The binder covered a patch of helices, strands and loops on a bradyrhizobial gamma-glutamylcyclotransferase family protein, a surface where aromatic rings lay among polar and charged side chains. Every structure and outcome here was computed, so each is a prediction of binding rather than a measurement.

Target sequence: MRSMMHRVFVYGTLKSGLFNHRLLGGCEFFGGAVTVPTYKMIETGFPVILPDPEGKPLAGEIYTVDDETLARLDQLEREGSSYDRELIDVTLALAAGERLPTKAFIYVGREDRFGKAFARGPLYETVNERGELDWKVGA

The starting design, a 78-residue minibinder, was the first baseline: FDAYAELTPAERARILRAFRRLYDESRRAGLSDEEFDEIYEQFIQEQFAGLPNPELRNLSPSEREGVKRALFRALANA

The predicted pose of the binder on its target:
């Protein structure tokens, strides 16, 4: 039986130092990264993103996970109900300022679950020095 | 099993603050009770899945409902 390794881009509660990071325990940190696609974000104790061509890229982290861990992440994100797991282009930040295009999975909020909250709630607009959305707890 | 009672004071404070924000935003957005409950199911996953106590990581539907009721009571008493 062949075990597959997957790259997962995390932008929310799973990031290092945040309260769900333990679920990535034992997984290899692949690197810091930014999304090529752009998004809008809301925050209600956890972040939700929707695709938005006028939005911003996300700053985040990539971890390498096996099939079992990917299944646990799908359960956390209630894949198919709250979020959809999608493969996207990302730019990996390497040492000495080197940058590398690659692909990673991301969890994107479902319009049928969160669209109404996006229509009324204030967008999360905190960005880092490069203009990338960068979710922080309590920000 | 009363999952809310098993939270540490720090965990309870964090989760209650987050729940107040969820509740306030859901009212502003005009969510129905059903729409709120679906987002609550994601909220409770996000708040509980990484907790150190393993008994809190995989709550049953009735346990999640019990936590929701406890959170509403805590909001009402604040």
């Amino acid at each position: 039986m062949r075990s597959m390794m997957h790259r997962v881009f995390v932008y929310g509660t799973l990031k290092s130092g945040l309260f769900n990071h333990r679920l990535l325990g034992g997984c290899e940190f692949f690197g810091g990264a930014v999304t090529v696609p752009t998004y809008k974000m809301i925050e209600t104790g956890f972040p939700v993103i929707l695709p938005d061509p006028e939005g911003k890229p996300l700053a985040g982290e990539i971890y390498t996970v096996d099939d079992e861990t990917l299944a646990r992440l799908d359960q956390l994100e209630r894949e198919g109900s709250s979020y959809d797991r999608e493969l996207i282009d990302v730019t990996l930040a390497l040492a000495a300022g080197e940058r590398l295009p690659t692909k990673a999975f991301i969890y994107v909020g479902r319009e049928d679950r969160f669209g109404k909250a996006f229509a009324r709630g204030p967008l999360y607009e905190t960005v880092n020095e490069r203009g990338e959305l960068d979710w922080k707890v309590g920000a | 099993f009363d999952a809310y009672a098993e939270l540490t004071p720090a965990e309870r404070a964090r989760i209650l603050r987050a729940f107040r924000r969820l509740y306030d935003e859901s009212r502003r957005a005009g969510l129905s009770d059903e729409e709120f409950d679906e987002i609550y199911e994601q909220f409770i996953q996000e708040q509980f899945a990484g907790l150190p106590n393993p008994e809190l990581r995989n709550l049953s539907p009735s346990e999640r409902e019990g936590v929701k009721r406890a959170l509403f009571r805590a909001l009402a008493n604040a």

Each step was compared with the baseline, the best design up to that point.

The first edit, Glu46→Gln in binder helix 2, was predicted to be beneficial. The glutamate had sat close to the like charge of target Glu77. Glutamine hydrogen-bonded to that residue while keeping the contacts with target Thr13, Asn20 and Phe46. An amide of nearly the same shape had probably turned repulsion into attraction, and Gln46 joined the baseline.

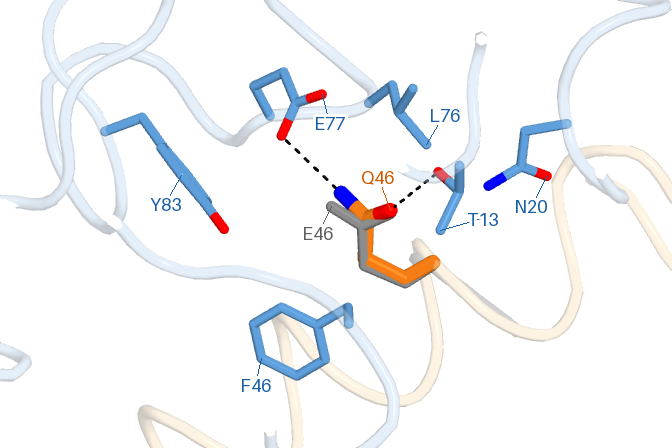
Glu46→Gln near target Thr13, Asn20, Phe46 and Glu77, with the old side chain gray, the new one orange and target residues blue. Throughout, dashed lines are the polar contacts of just the one model drawn; the text goes by what most predictions agree on, which may be fewer bonds.

Arg21→Pro, in helix 1, was predicted to be deleterious. Arginine had formed a salt bridge with target Glu43, whereas proline only grazed Glu43 and Gly45. Proline also lacks the backbone NH that a helix needs, which may have added to the cost.

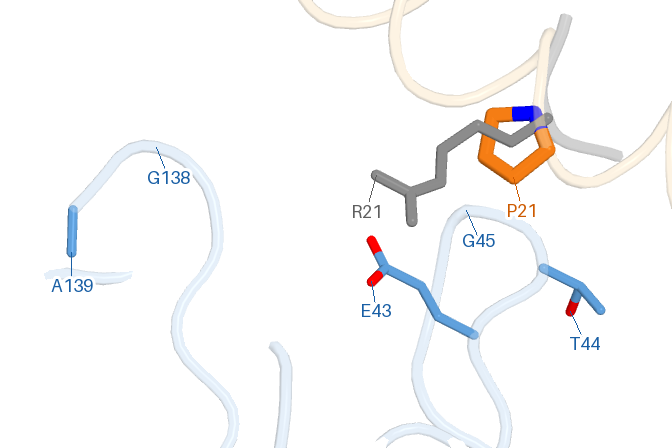
Arg21→Pro near target Glu43, Thr44 and Gly45.

For Phe43→Asn/Arg57→Val, the prediction was strongly deleterious, and the binder could no longer be placed with confidence. Its Phe43, in helix 2, had rested on target Phe46, while Arg57, in a loop, had lain near the like charge of target Arg22. Losing the aromatic contact was a plausible cause, but neither edit was tested alone.

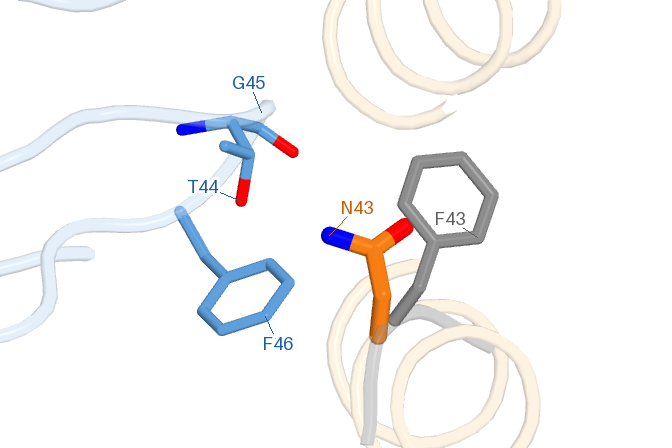
Phe43→Asn, laid onto the earlier pose, near target Thr44, Gly45 and Phe46.

Arg21→Ile/Leu31→Lys was also predicted to be strongly deleterious. Isoleucine lay against target Glu43, Thr44 and Gly45 but could not form the salt bridge. In the binder's loop, Leu31 had leaned on target Lys116; its replacement only brushed Ala117, perhaps repelled by that lysine. Either loss could have contributed.

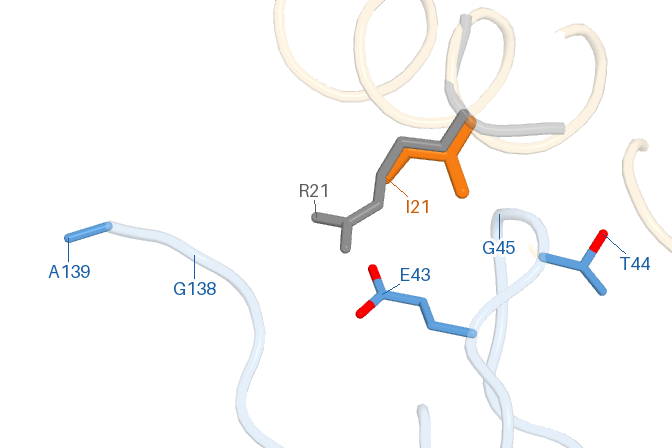
Arg21→Ile near target Glu43, Thr44 and Gly45.

Reversing a charge in helix 3 with Arg73→Glu was predicted to be neutral. Neither side chain made steady contact with the target, and the baseline stayed as it was.

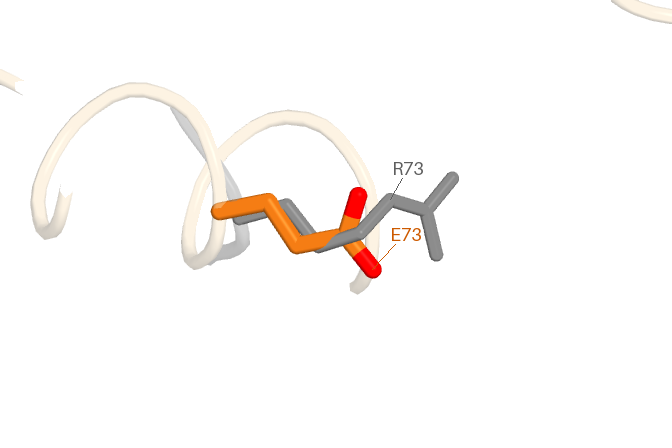
Arg73→Glu, with no target residue close enough to draw.

Gln47→Arg, in helix 2, came out as deleterious in the prediction. Like glutamine, arginine touched target Phe19 and hydrogen-bonded to the Gly45 backbone. Elsewhere, however, binder Arg14 lost its contact with Phe19, and binder Gly30 its backbone hydrogen bond to target Lys116. The longer, positive side chain may have displaced Arg14.

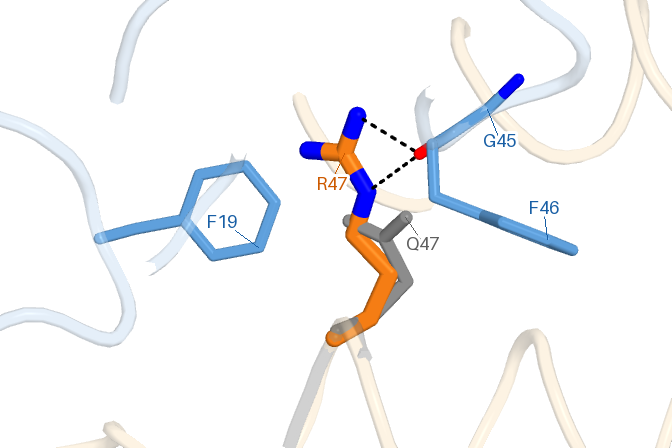
Gln47→Arg near target Phe19, Gly45 and Phe46.

A strongly deleterious effect was predicted for Glu35→Ala/Glu38→Asp, both in helix 2. Alanine gave up the salt bridge to target Lys116. Glu38 had paired with target Arg78 and Arg113, but the shorter aspartate reached only Arg113. This basic region seemed to suit long acidic side chains, although the two edits could not be weighed separately.

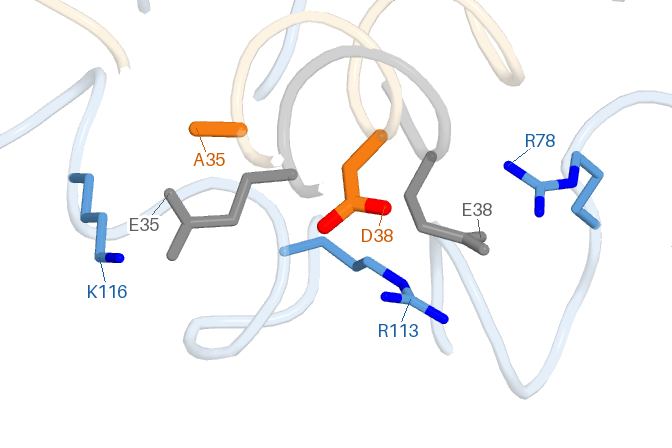
Glu35→Ala/Glu38→Asp near target Arg78, Arg113 and Lys116.

Arg14→Val, in helix 1, was predicted to be deleterious. Arginine had lain against the ring of target Phe19, while valine made no lasting contact and was presumably too short.

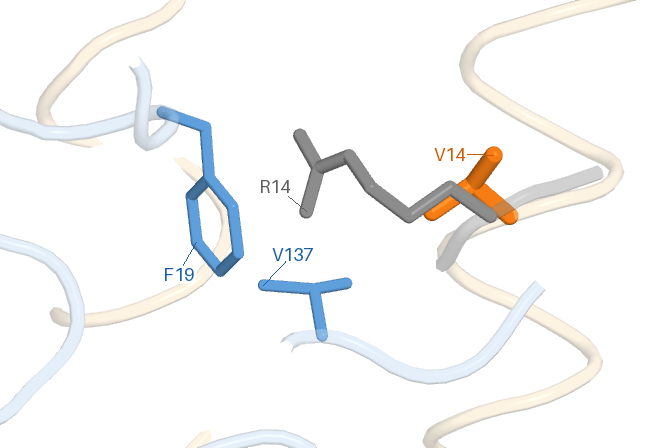
Arg14→Val near target Phe19 and Val137.

The prediction for Ala29→Tyr/Gln45→Thr was strongly deleterious. In helix 1, tyrosine met target Arg120, Gly121 and Pro122, where alanine had made only light contact. In helix 2, threonine touched target Leu76 and Arg78 but lacked glutamine's hydrogen bond to the Gln75 backbone. Binder Glu25 and Arg28 also came away from target Thr44 and Pro122, respectively, so the new ring may have gained its contacts at its neighbours' expense.

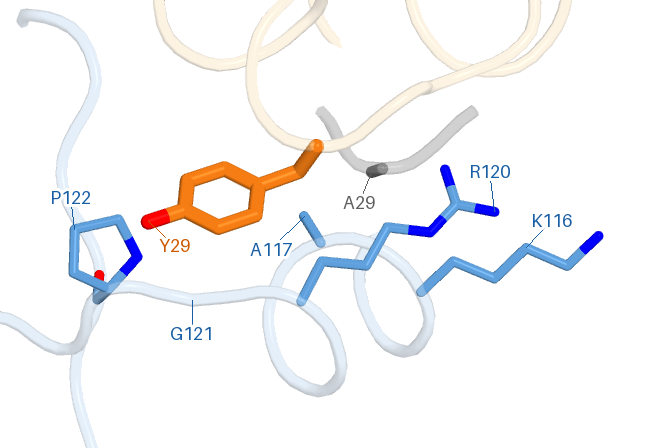
Ala29→Tyr near target Lys116, Arg120, Gly121 and Pro122.

Pro9→Asp, near the start of helix 1, was predicted to be neutral. Neither residue engaged the target, and the edit was not kept.

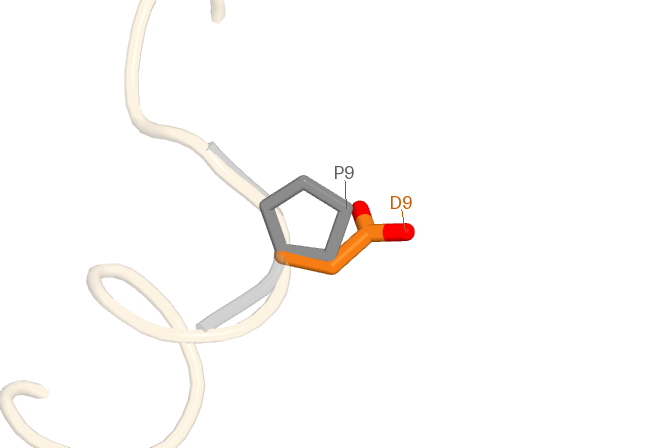
Pro9→Asp, with no target residue close enough to draw.

Ala10→Glu/Arg14→Glu, also in helix 1, was predicted to be deleterious. Position 10 had no steady partner before or after. Glu14 lost the contact with target Phe19, as valine had, which fitted the idea that this ring favored arginine's reach and positive charge.

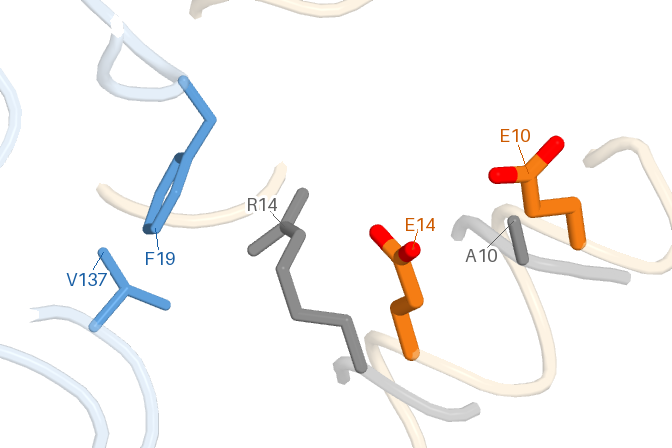
Ala10→Glu/Arg14→Glu near target Phe19 and Val137.

With Glu41→Thr/Arg57→Tyr, the predicted effect was deleterious. Tyrosine removed the like charge near target Arg22, rested on Leu23 and hydrogen-bonded to Gln75. Threonine, in helix 2, still touched target Arg78 but had no negative charge to offer it, and binder Arg28 left target Pro122. The contacts did not clearly explain the outcome.

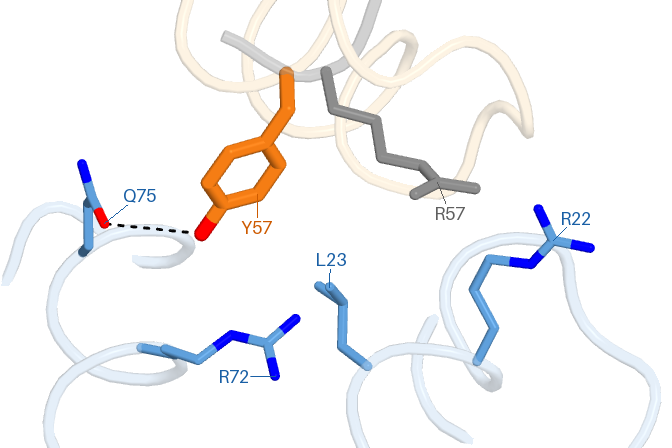
Arg57→Tyr near target Arg22, Leu23 and Gln75.

Ala13→Glu, in helix 1, was neutral in the prediction. Neither side chain had a steady partner on the target, and the baseline was unchanged.

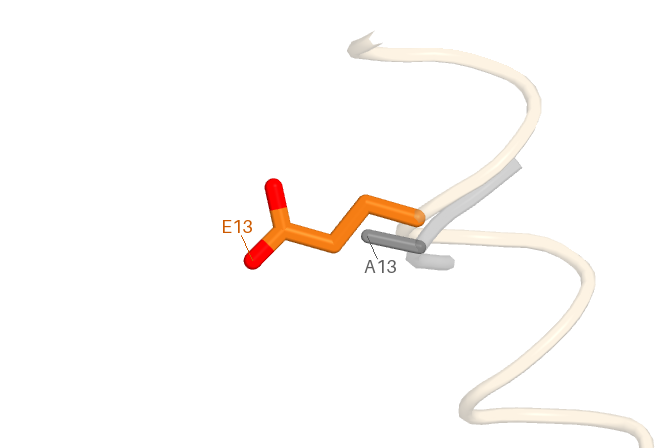
Ala13→Glu, with no target residue close enough to draw.

Glu41→Gly was predicted to be deleterious. Glutamate had lain along target Arg78, which glycine scarcely reached. Reduced contact, the missing charge and glycine's tendency to loosen helices could all have played a part.

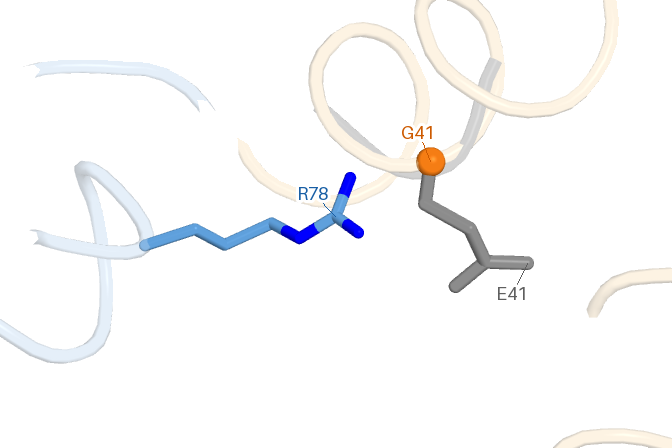
Glu41→Gly near target Arg78.

Arg21→Phe/Leu22→Arg, in helix 1, was predicted to be strongly deleterious and yielded no reliable binding pose. The edits removed the salt-bridge partner of target Glu43 and put a charge where leucine had rested on target Thr44. Every variant replacing Arg21 had fared worse, though only proline was tested alone.

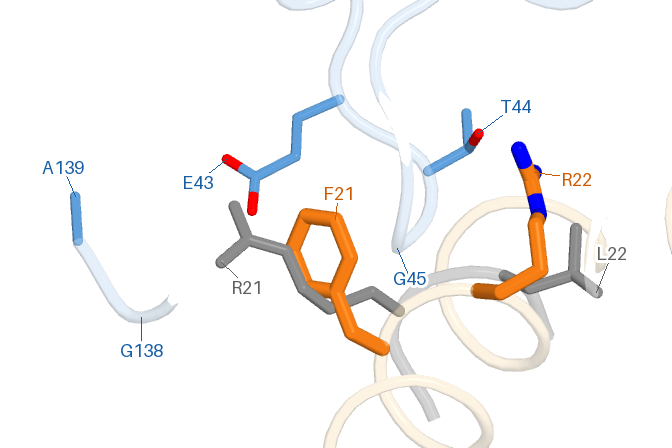
Arg21→Phe/Leu22→Arg near target Glu43, Thr44 and Gly45.

Ala13→Glu/Glu25→Phe, in the same helix, was predicted to be strongly beneficial. Glu25 had touched only target Thr44, whereas phenylalanine nestled among Ile42, Thr44, Ala117, Gly121 and Pro122, a largely nonpolar surface better suited to a ring than a charge. Binder Glu35 also gained a salt bridge to target Arg120, although binder Gly30 and Leu31 lost contacts with target Lys116. Because Glu13 still had no partner and had been neutral alone, the gain very likely came from Phe25. Both edits entered the baseline.

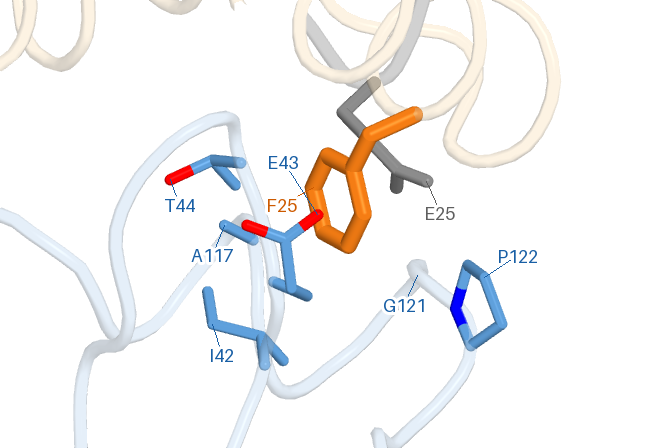
Glu25→Phe near target Ile42, Thr44, Ala117, Gly121 and Pro122.

Ala29→Glu/Glu35→Arg was predicted to be strongly deleterious, leaving the binder's placement uncertain. Ala29 had rested on target Arg120, and Glu35 had formed salt bridges with target Lys116 and Arg120. Arginine would probably repel both, though an effect of the larger residue at position 29 could not be excluded.

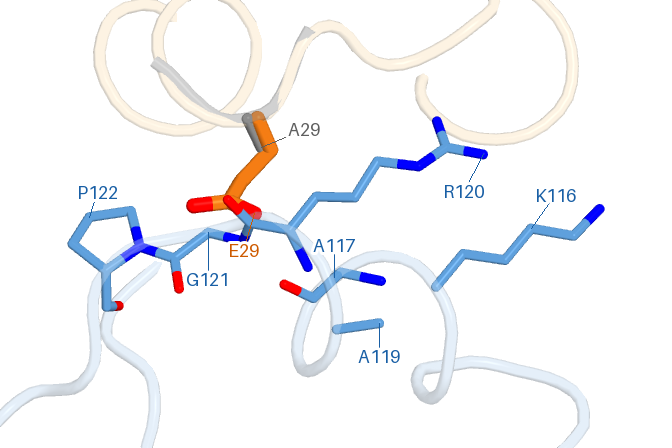
Ala29→Glu, laid onto the earlier pose, near target Lys116, Ala117 and Arg120.

The best design overall carried Ala13→Glu/Glu25→Phe/Glu46→Gln. It had a confidently modelled interface and was predicted to bind far better than the starting design.

Final sequence: FDAYAELTPAERERILRAFRRLYDFSRRAGLSDEEFDEIYEQFIQQQFAGLPNPELRNLSPSEREGVKRALFRALANA

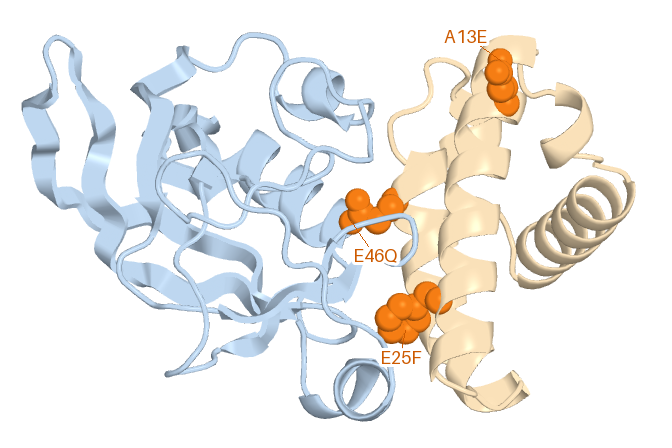
The final complex, with the target pale blue, the binder pale orange and side chains that differ from the start as orange spheres.

On helix 1, the predictions favored an aromatic ring at binder position 25, set among target Ile42, Thr44, Ala117 and Pro122, with Arg14 against target Phe19 and Arg21 paired with target Glu43. On helix 2, they favored a neutral amide at position 46 beside target Glu77, glutamine over arginine at 47, and glutamate at 41 along target Arg78. Paired edits gave less certain support for glutamates at 35 and 38 facing the target's basic residues, Phe43 on target Phe46, Gln45 at the target's Gln75 backbone, Leu22 on target Thr44 and a small residue at 29. Binder Ile39 and Gln42 also lay in the interface but were never varied, while positions 9, 13 and 73 tolerated acidic replacements. The predictions weighed against proline or glycine at helical contact positions, side chains too short to reach their partners, and an acid beside target Glu77 or, more tentatively, a base facing target Lys116.